Engineer: The target is an ArnR1-like winged helix-turn-helix domain-containing protein from the TACK group: MREGLPLSEKILQTLHNLCATAPNLARKSEELAQVLQLDIKEVERILDNYSQEGYVKSFVNNEGKKHYYLTGSGIIKVCALFT

The starting design is a 71-residue minibinder: SEDEEEIEELIEEVMRELPKSKLSRSIRKRLKAQIEKTIKQMRKNNPDSSEPIKSFLKELLKYIKEEVKNN

Here is the predicted structure of the unmutated complex.
């Protein structure tokens, strides 16, 4: 992976690589922060911005843990980012 | 089974609609690979239900059709 990849795109790439592409494959913000070696609040801020754009969806499970996955348009966007 | 037939019909429709989009050949290839990976992971995680696979394909087909319509 090239250095200098924008953090926001690195996070989308991580969802793609983890196959977080549907509600039942969604990943916890805690796991994403651990994989990315980032502060969980920063990860959630970036992903919530993508959710406003329709590329990501989030939900909170019955244990209060926030989860994220790529929407169909998010999957297409990530496929377009990796050339 | 009826579920497997519906899944195959949905996959065929996705593959039929995808070339009609303005997405490049390389993007379409990546998308096909992600579809296969997602289905495989869903069978692993939810072996007793076809509903996650059907829902995923229907939603994805909706987005692909919007790409085709907006050309």
């Amino acid at each position: 992976m090239r250095e200098g990849l924008p953090l926001s795109e690195k996070i989308l790439q991580t969802l793609h690589n983890l196959c977080a592409t549907a509600p039942n494959l969604a990943r916890k913000s805690e796991e994403l922060a651990q994989v990315l070696q980032l502060d969980i609040k920063e990860v959630e801020r970036i992903l919530d911005n993508y959710s406003q754009e329709g590329y990501v969806k989030s939900f909170v499970n019955n244990e209060g843990k926030k989860h994220y996955y790529l929407t169909g348009s998010g999957i297409i966007k990530v496929c377009a980012l990796f050339t | 089974s009826e579920d497997e037939e519906e899944i195959e019909e949905l996959i065929e429709e996705v593959m039929r609609e995808l070339p009609k989009s303005k997405l490049s050949r390389s993007i379409r290839k990546r998308l096909k690979a992600q579809i296969e990976k997602t289905i495989k992971q869903m069978r692993k995680n939810n072996p007793d239900s076809s509903e996650p696979i059907k829902s995923f394909l229907k939603e994805l087909l909706k987005y692909i059709k919007e790409e085709v319509k907006n050309n």

Where do they meet?

Analyst: The binder's second and third helices cover two stretches of the target. One includes H16, N17, C19 and the loop residues T21, N24 and L25. The other is a largely nonpolar helical face with G72, S73, I75, I76, C79 and A80. Every structure and effect on binding here is computed by a predictive model, and none is measured.

Engineer: Take the start as our template, meaning the best design so far. What do the binder substitutions K37F, N45P and L60V do?

Analyst: K37 hydrogen-bonds to the backbone of target N17 and rests on C19, while the other two only graze the target. The mutant is predicted to be tolerated, with no gain, so the template stays. F37 keeps the C19 contact without the hydrogen bond, which suggests that bond is dispensable.

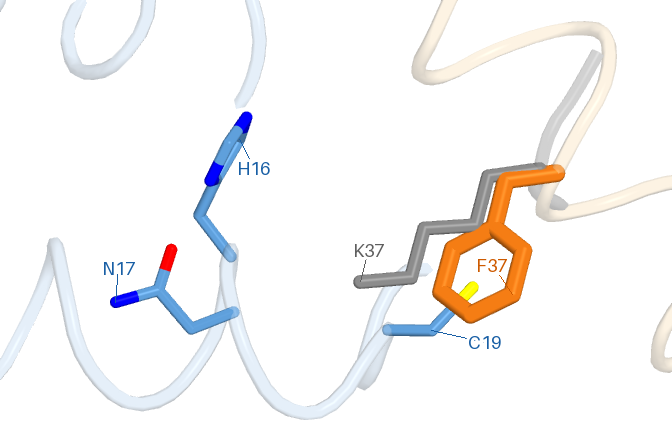
K37F is shown near target H16, N17 and C19, with the old side chain gray, the new one orange and target residues blue. Throughout, dashed lines are the polar contacts of just the one model drawn; some don't hold up in repeat predictions, and the text doesn't count them.

Engineer: What about R30E with Y63F?

Analyst: R30 lies against target C79 and F82, bonding to the F82 backbone, and Y63 covers target G72 and S73. The pair is a predicted loss. Both replacements keep the packing, but the F82 bond goes, as does one from binder N46 to target N24. Those bonds may matter, though neither substitution is isolated.

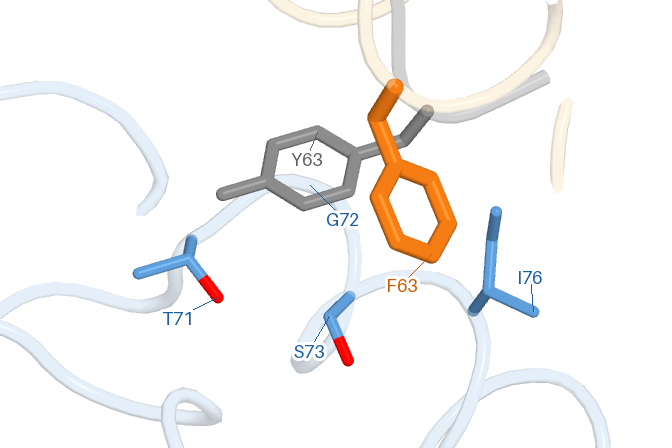
Y63F is shown with target T71, G72, S73 and I76.

Engineer: And R30W, Q41L and F56S?

Analyst: Besides R30's contacts, Q41 touches target L25, and F56 in helix 3 sits on target I75. This mutant is predicted to be severely damaging, and no reliable binding arrangement emerges. Replacing a hydrophobic ring with small, polar serine could be responsible, but so could the other changes.

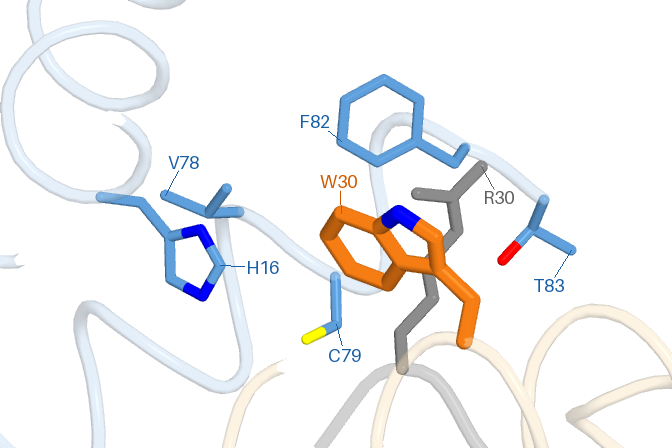
R30W is shown with target H16, V78, C79, F82 and T83.

Engineer: How does E59D fare alone?

Analyst: E59, in helix 3, just brushes target K57 and G72. Shortening it is predicted to weaken binding. D59 finds no lasting partner, and binder N46 loses its bond to target N24, although binder L60 gains contact with G72. The shorter acid may be unable to reach the target in this setting.

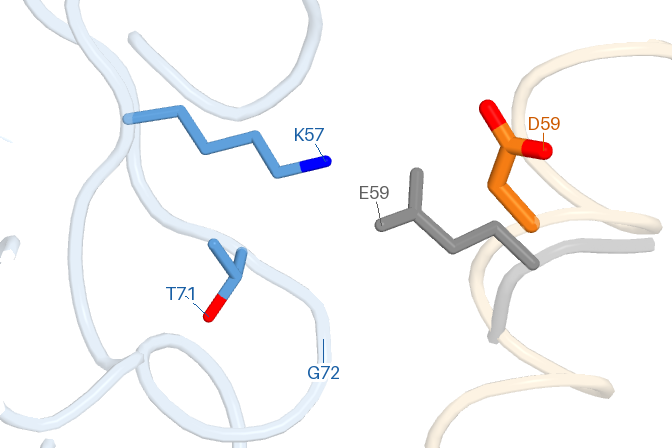
E59D is shown with target K57, T71 and G72.

Engineer: What happens with R30V and L31S?

Analyst: Both sit in helix 2, R30 against target C79 and F82, and L31 against target I76 and C79. The predicted loss is large. The binder docks differently, with V30 on target A80 and S31 making no stable contact. Serine probably removes a hydrophobic anchor, though the valine may contribute.

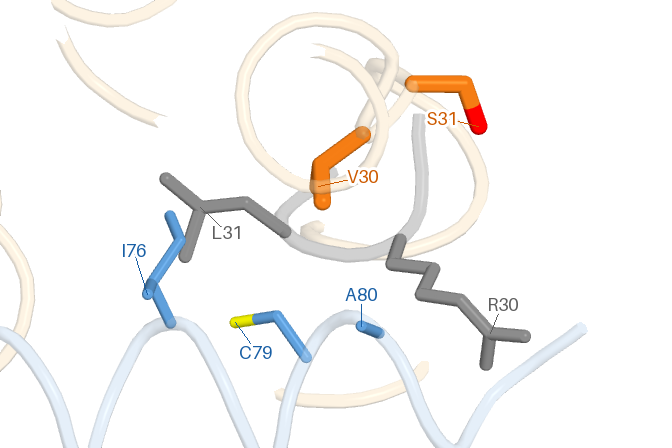
R30V and L31S are shown with target I76, C79 and A80, the old binder laid onto the new pose.

Engineer: Suppose the substitutions are I27W and Q41E.

Analyst: I27, in helix 2, meets target C79 and A80, while Q41 meets target L25. Binding is predicted to weaken sharply. W27 spreads onto target I76, which binder L23 no longer touches, and E41 adds target C19. The bulky ring may displace its neighbour, so extra contacts need not mean a better fit.

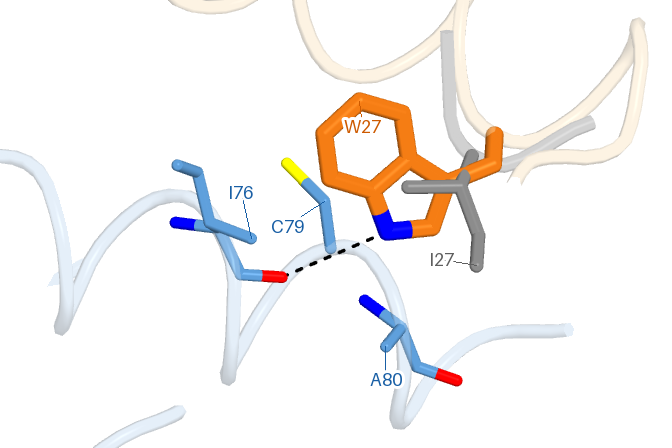
I27W is shown with target I76, C79 and A80.

Engineer: And M42W with E59I?

Analyst: M42 leans on target L25 from helix 2, and E59 skims target K57 and G72. This is a heavy predicted loss, and the binder cannot be placed with confidence. Tryptophan may be too large beside the target loop, but there are no dependable contacts to confirm that.

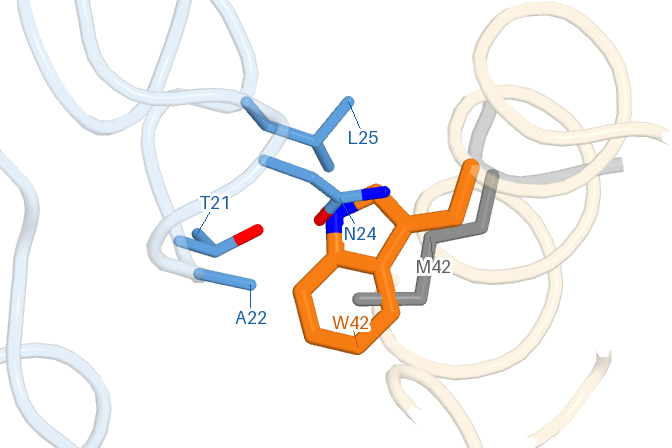
M42W is laid onto the earlier design's pose, beside target T21, A22, N24 and L25.

Engineer: What about E8Q, M42L and E59D?

Analyst: E8, in helix 1, has no regular target contact, M42 touches target L25, and E59 is marginal. The combination is predicted to be advantageous and becomes the template. L42 reaches both A22 and L25 on the target, and D59 hydrogen-bonds to the target G72 backbone. Since E59D alone is unfavorable, its effect seems to depend on context. Branched leucine may seat the binder so that aspartate can reach, but the credit cannot be divided.

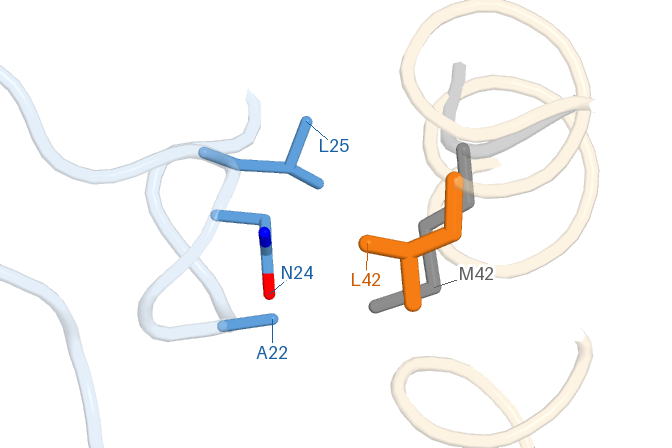
M42L is shown with target A22, N24 and L25.

Engineer: From that template, what do L23H, Q34F and Y63H do?

Analyst: Loop residue L23 touches target I76, and Y63 covers target G72 and S73. Q34 bonds to target H16 and nestles against H16, T21 and I75. The mutant is predicted to be very damaging, leaving no trustworthy pose. Putting polar histidines near a nonpolar face while removing a hydrogen-bonding amide plausibly mismatches both stretches.

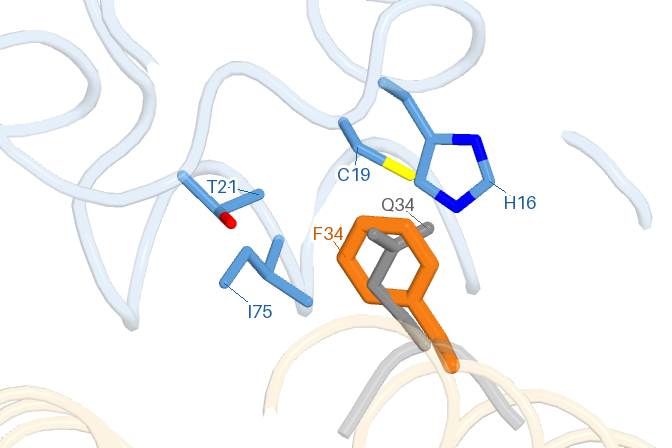
Q34F is shown with target H16, C19, T21 and I75.

Engineer: How about L42I, N46H and Y63L?

Analyst: L42 contacts target A22 and L25, loop residue N46 contacts target N24, and Y63 lies over target G72 and S73. A large loss is predicted. H46 bonds to N24 and L63 keeps both partners, but I42 loses A22. Binder D59 also loses its bond, and binder L23 leaves target I76. Isoleucine branches nearer the backbone than leucine and may fit the loop less well.

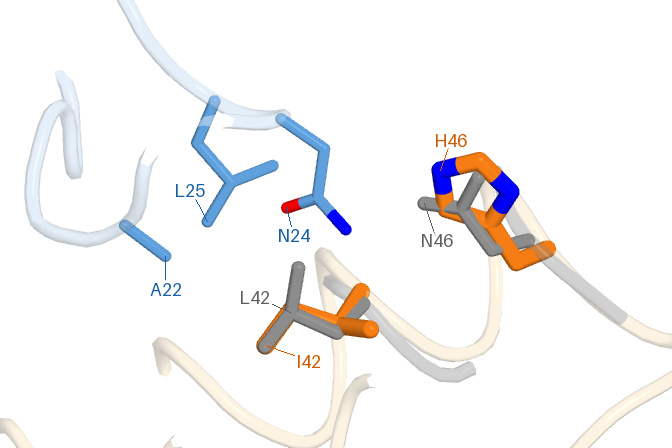
L42I and N46H are shown with target A22, N24 and L25.

Engineer: What does I27T do alone?

Analyst: In this template, I27 touches target C79, A80 and T83. Threonine is predicted to strengthen binding and is carried forward. It retains C79 and A80 and adds no contact, so the contacts don't explain the gain. A smaller, partly polar side chain may suit this spot near the end of the target chain.

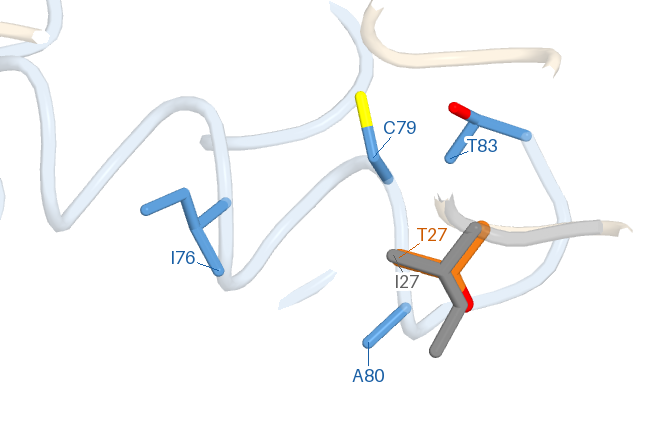
I27T is shown with target I76, C79, A80 and T83.

Engineer: And Q34F with N45D?

Analyst: Q34 bonds to target H16 and touches T21 and I75, whereas N45 only grazes target N24 and L25. The pair is predicted to weaken binding greatly. F34 keeps the packing and adds target C19, but cannot make the H16 bond. The bonds from binder K37 to target N17 and from binder T38 to target T21 vanish too. The ring probably disrupts this polar cluster, although N45D may share the blame.

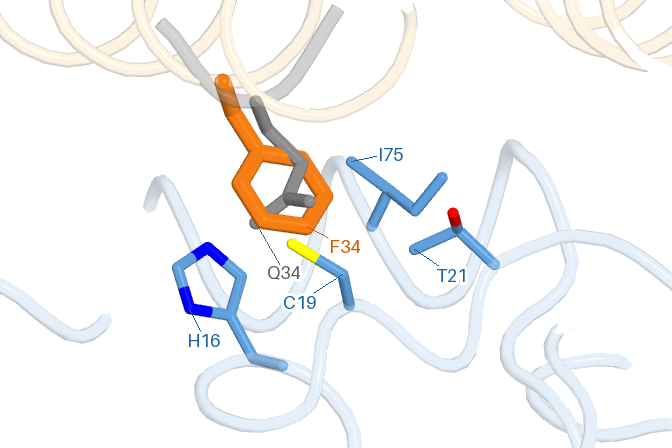
Q34F is shown among target H16, C19, T21 and I75.

Engineer: What follows from T27Y, P52G and F56T?

Analyst: T27 rests on target C79 and A80, P52 on target N24, and F56 on target I75. The result is a steep predicted loss. Y27 adds a bond to the target I76 backbone, but G52 loses N24, and T56 leaves I75 and scarcely reaches target A22. As with W27, binder L23 comes off I76. Crowding, lost packing and a helix loosened by glycine could all contribute.

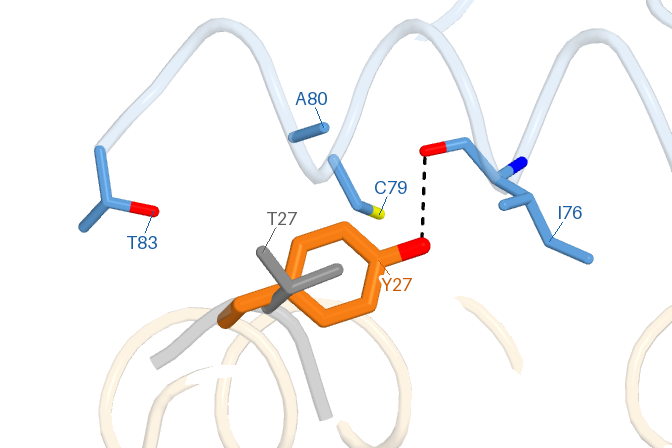
T27Y is shown with target I76, C79, A80 and T83.

Engineer: And T27A, D59Q and Y63L?

Analyst: T27 contacts target C79 and A80, D59 bonds to the target G72 backbone, and Y63 covers target G72 and S73. These are predicted to be tolerated, leaving the template unchanged. A27 makes only faint contact, Q59 preserves the bond, and L63 sits on target G72 and I76. An aromatic ring at 63 seems unnecessary, though opposing effects could be cancelling.

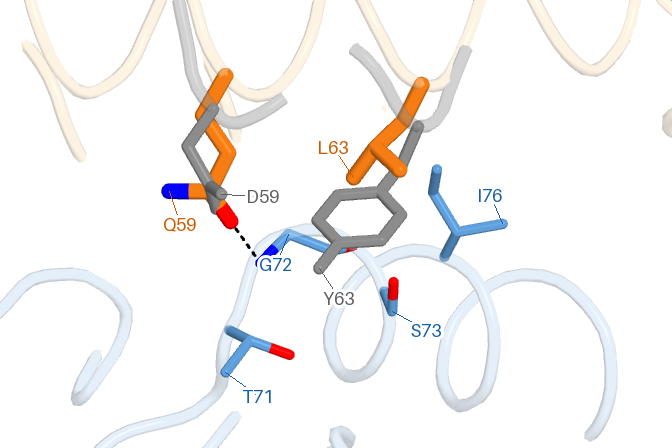
Y63L and D59Q are shown with target T71, G72, S73 and I76.

Engineer: What about K37R by itself?

Analyst: K37 bonds to the target N17 backbone and touches C19. Predicted binding is essentially unchanged, so lysine stays. Arginine keeps both contacts and adds a bond to the target H16 backbone, which perhaps only replaces one made with water.

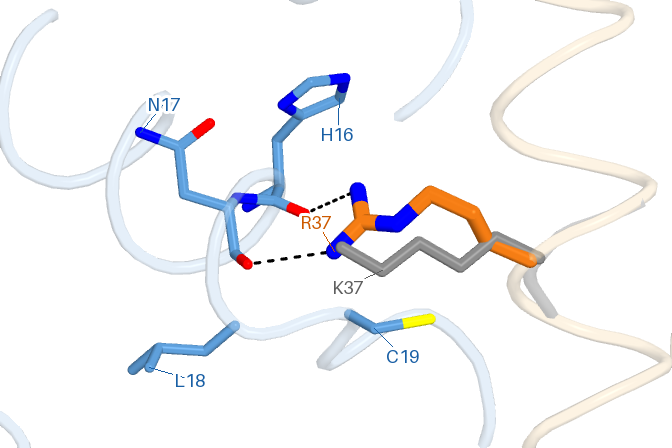
K37R is shown with target H16, N17, L18 and C19.

Engineer: How do R30A and Y63A fare?

Analyst: R30 now bonds to the target C79 backbone and lies against C79 and F82, while Y63 still covers target G72 and S73. This is a predicted gain, and the mutant becomes the template. A30 keeps C79, and A63 keeps both partners. Binder T27 gains side-chain and backbone hydrogen bonds to target T83, and binder L31 reaches target I75. Trimming the side chains may let the helices settle closer, though neither substitution is tested separately.

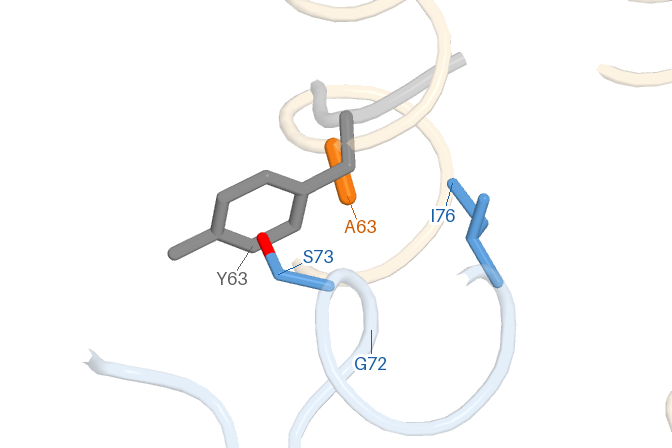
Y63A is shown with target G72, S73 and I76.

Engineer: What about L23F, A30I and A63M?

Analyst: L23 touches target I76, A30 target C79, and A63 target G72 and S73. Enlarging all three is predicted to be highly damaging. F23 stays on I76, I30 adds target F82, and M63 loses S73. Binder L31 leaves target I75 and I76, and binder T27 loses its backbone bond to target T83. The added bulk may prop the surfaces apart.

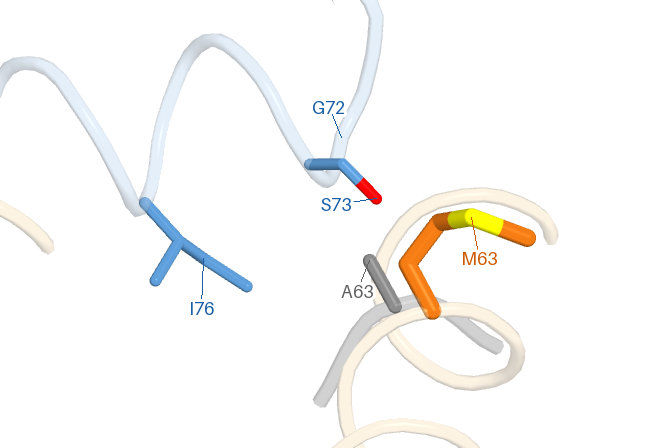
A63M is shown with target G72, S73 and I76.

Engineer: What does K37R do in this template?

Analyst: Here K37 touches only target C19. The substitution is predicted to be neutral and is not adopted. R37 adds bonds to the backbones of target H16 and N17, again suggesting that hydrogen bonds from this position count for little.

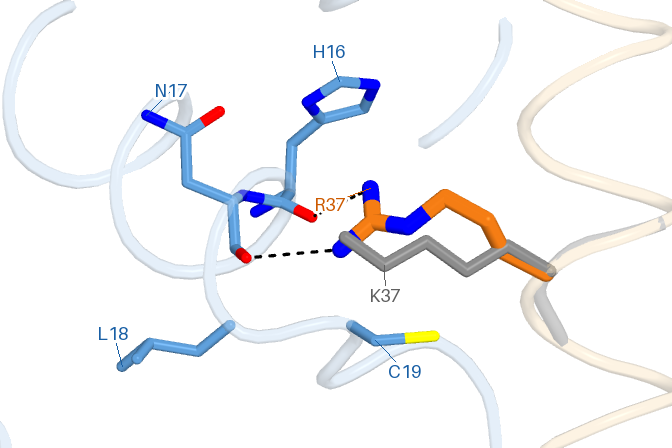
K37R is shown beside target H16, N17, L18 and C19.

Engineer: And K37R together with Q41E?

Analyst: Both old residues touch target C19, and Q41 also meets target L25. The pair is predicted to be tolerated, and the template stands. R37 makes the same backbone bonds and E41 keeps both partners, while binder L31 loses target I75. That tolerance points toward tryptophan as the trouble in the I27W and Q41E mutant, although the templates differ.

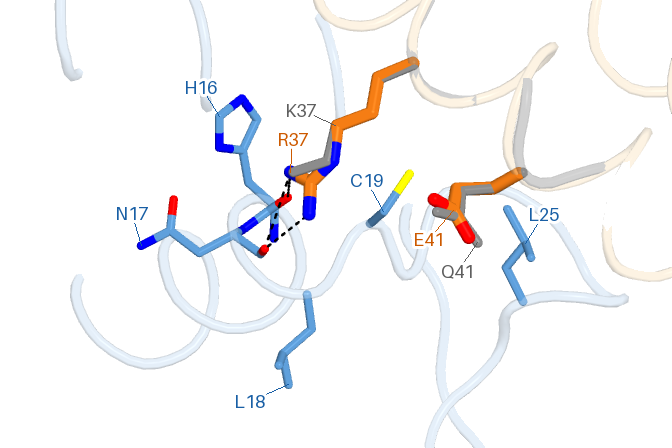
K37R and Q41E are shown with target H16, N17, L18, C19 and L25.

Engineer: Which design is best overall?

Analyst: The one carrying E8Q, I27T, R30A, M42L, E59D and Y63A has a confidently modelled interface and is predicted to bind far better than the start: SEDEEEIQELIEEVMRELPKSKLSRSTRKALKAQIEKTIKQLRKNNPDSSEPIKSFLKDLLKAIKEEVKNN

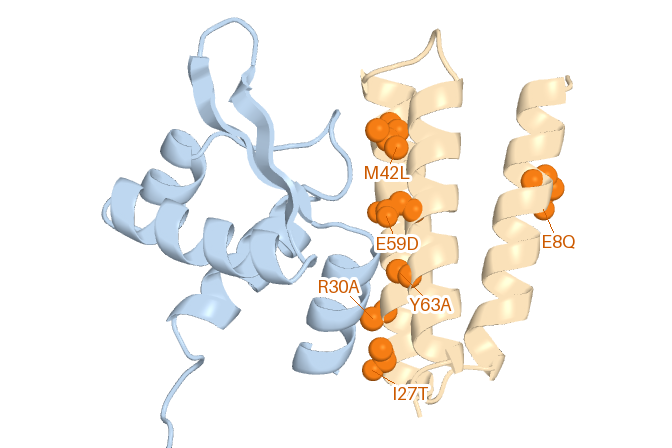
The final complex is shown with the target pale blue, the binder pale orange and side chains that differ from the start as orange spheres.

Engineer: What does this target want from a binder?

Analyst: The predictions favor hydrophobic side chains at binder L23, L31 and F56 against the target's I75, I76 and C79 patch, with leucine at 42 against target A22 and L25. They favor hydrogen-bonding groups at binder Q34, T38 and D59, facing target H16, T21 and the G72 backbone respectively. Along the target's helical face, small residues do best: threonine at binder position 27, and alanines together at 30 and 63. Binder positions 37 and 41 are more permissive.

The changes to avoid appear to be large rings at 27, 34 or 42, small polar residues at 31 or 56, and added bulk across 23, 30 and 63. Most of those warnings come from combined substitutions, so they are less certain for any single position. Overall, the predictions favor a close fit over extra contacts.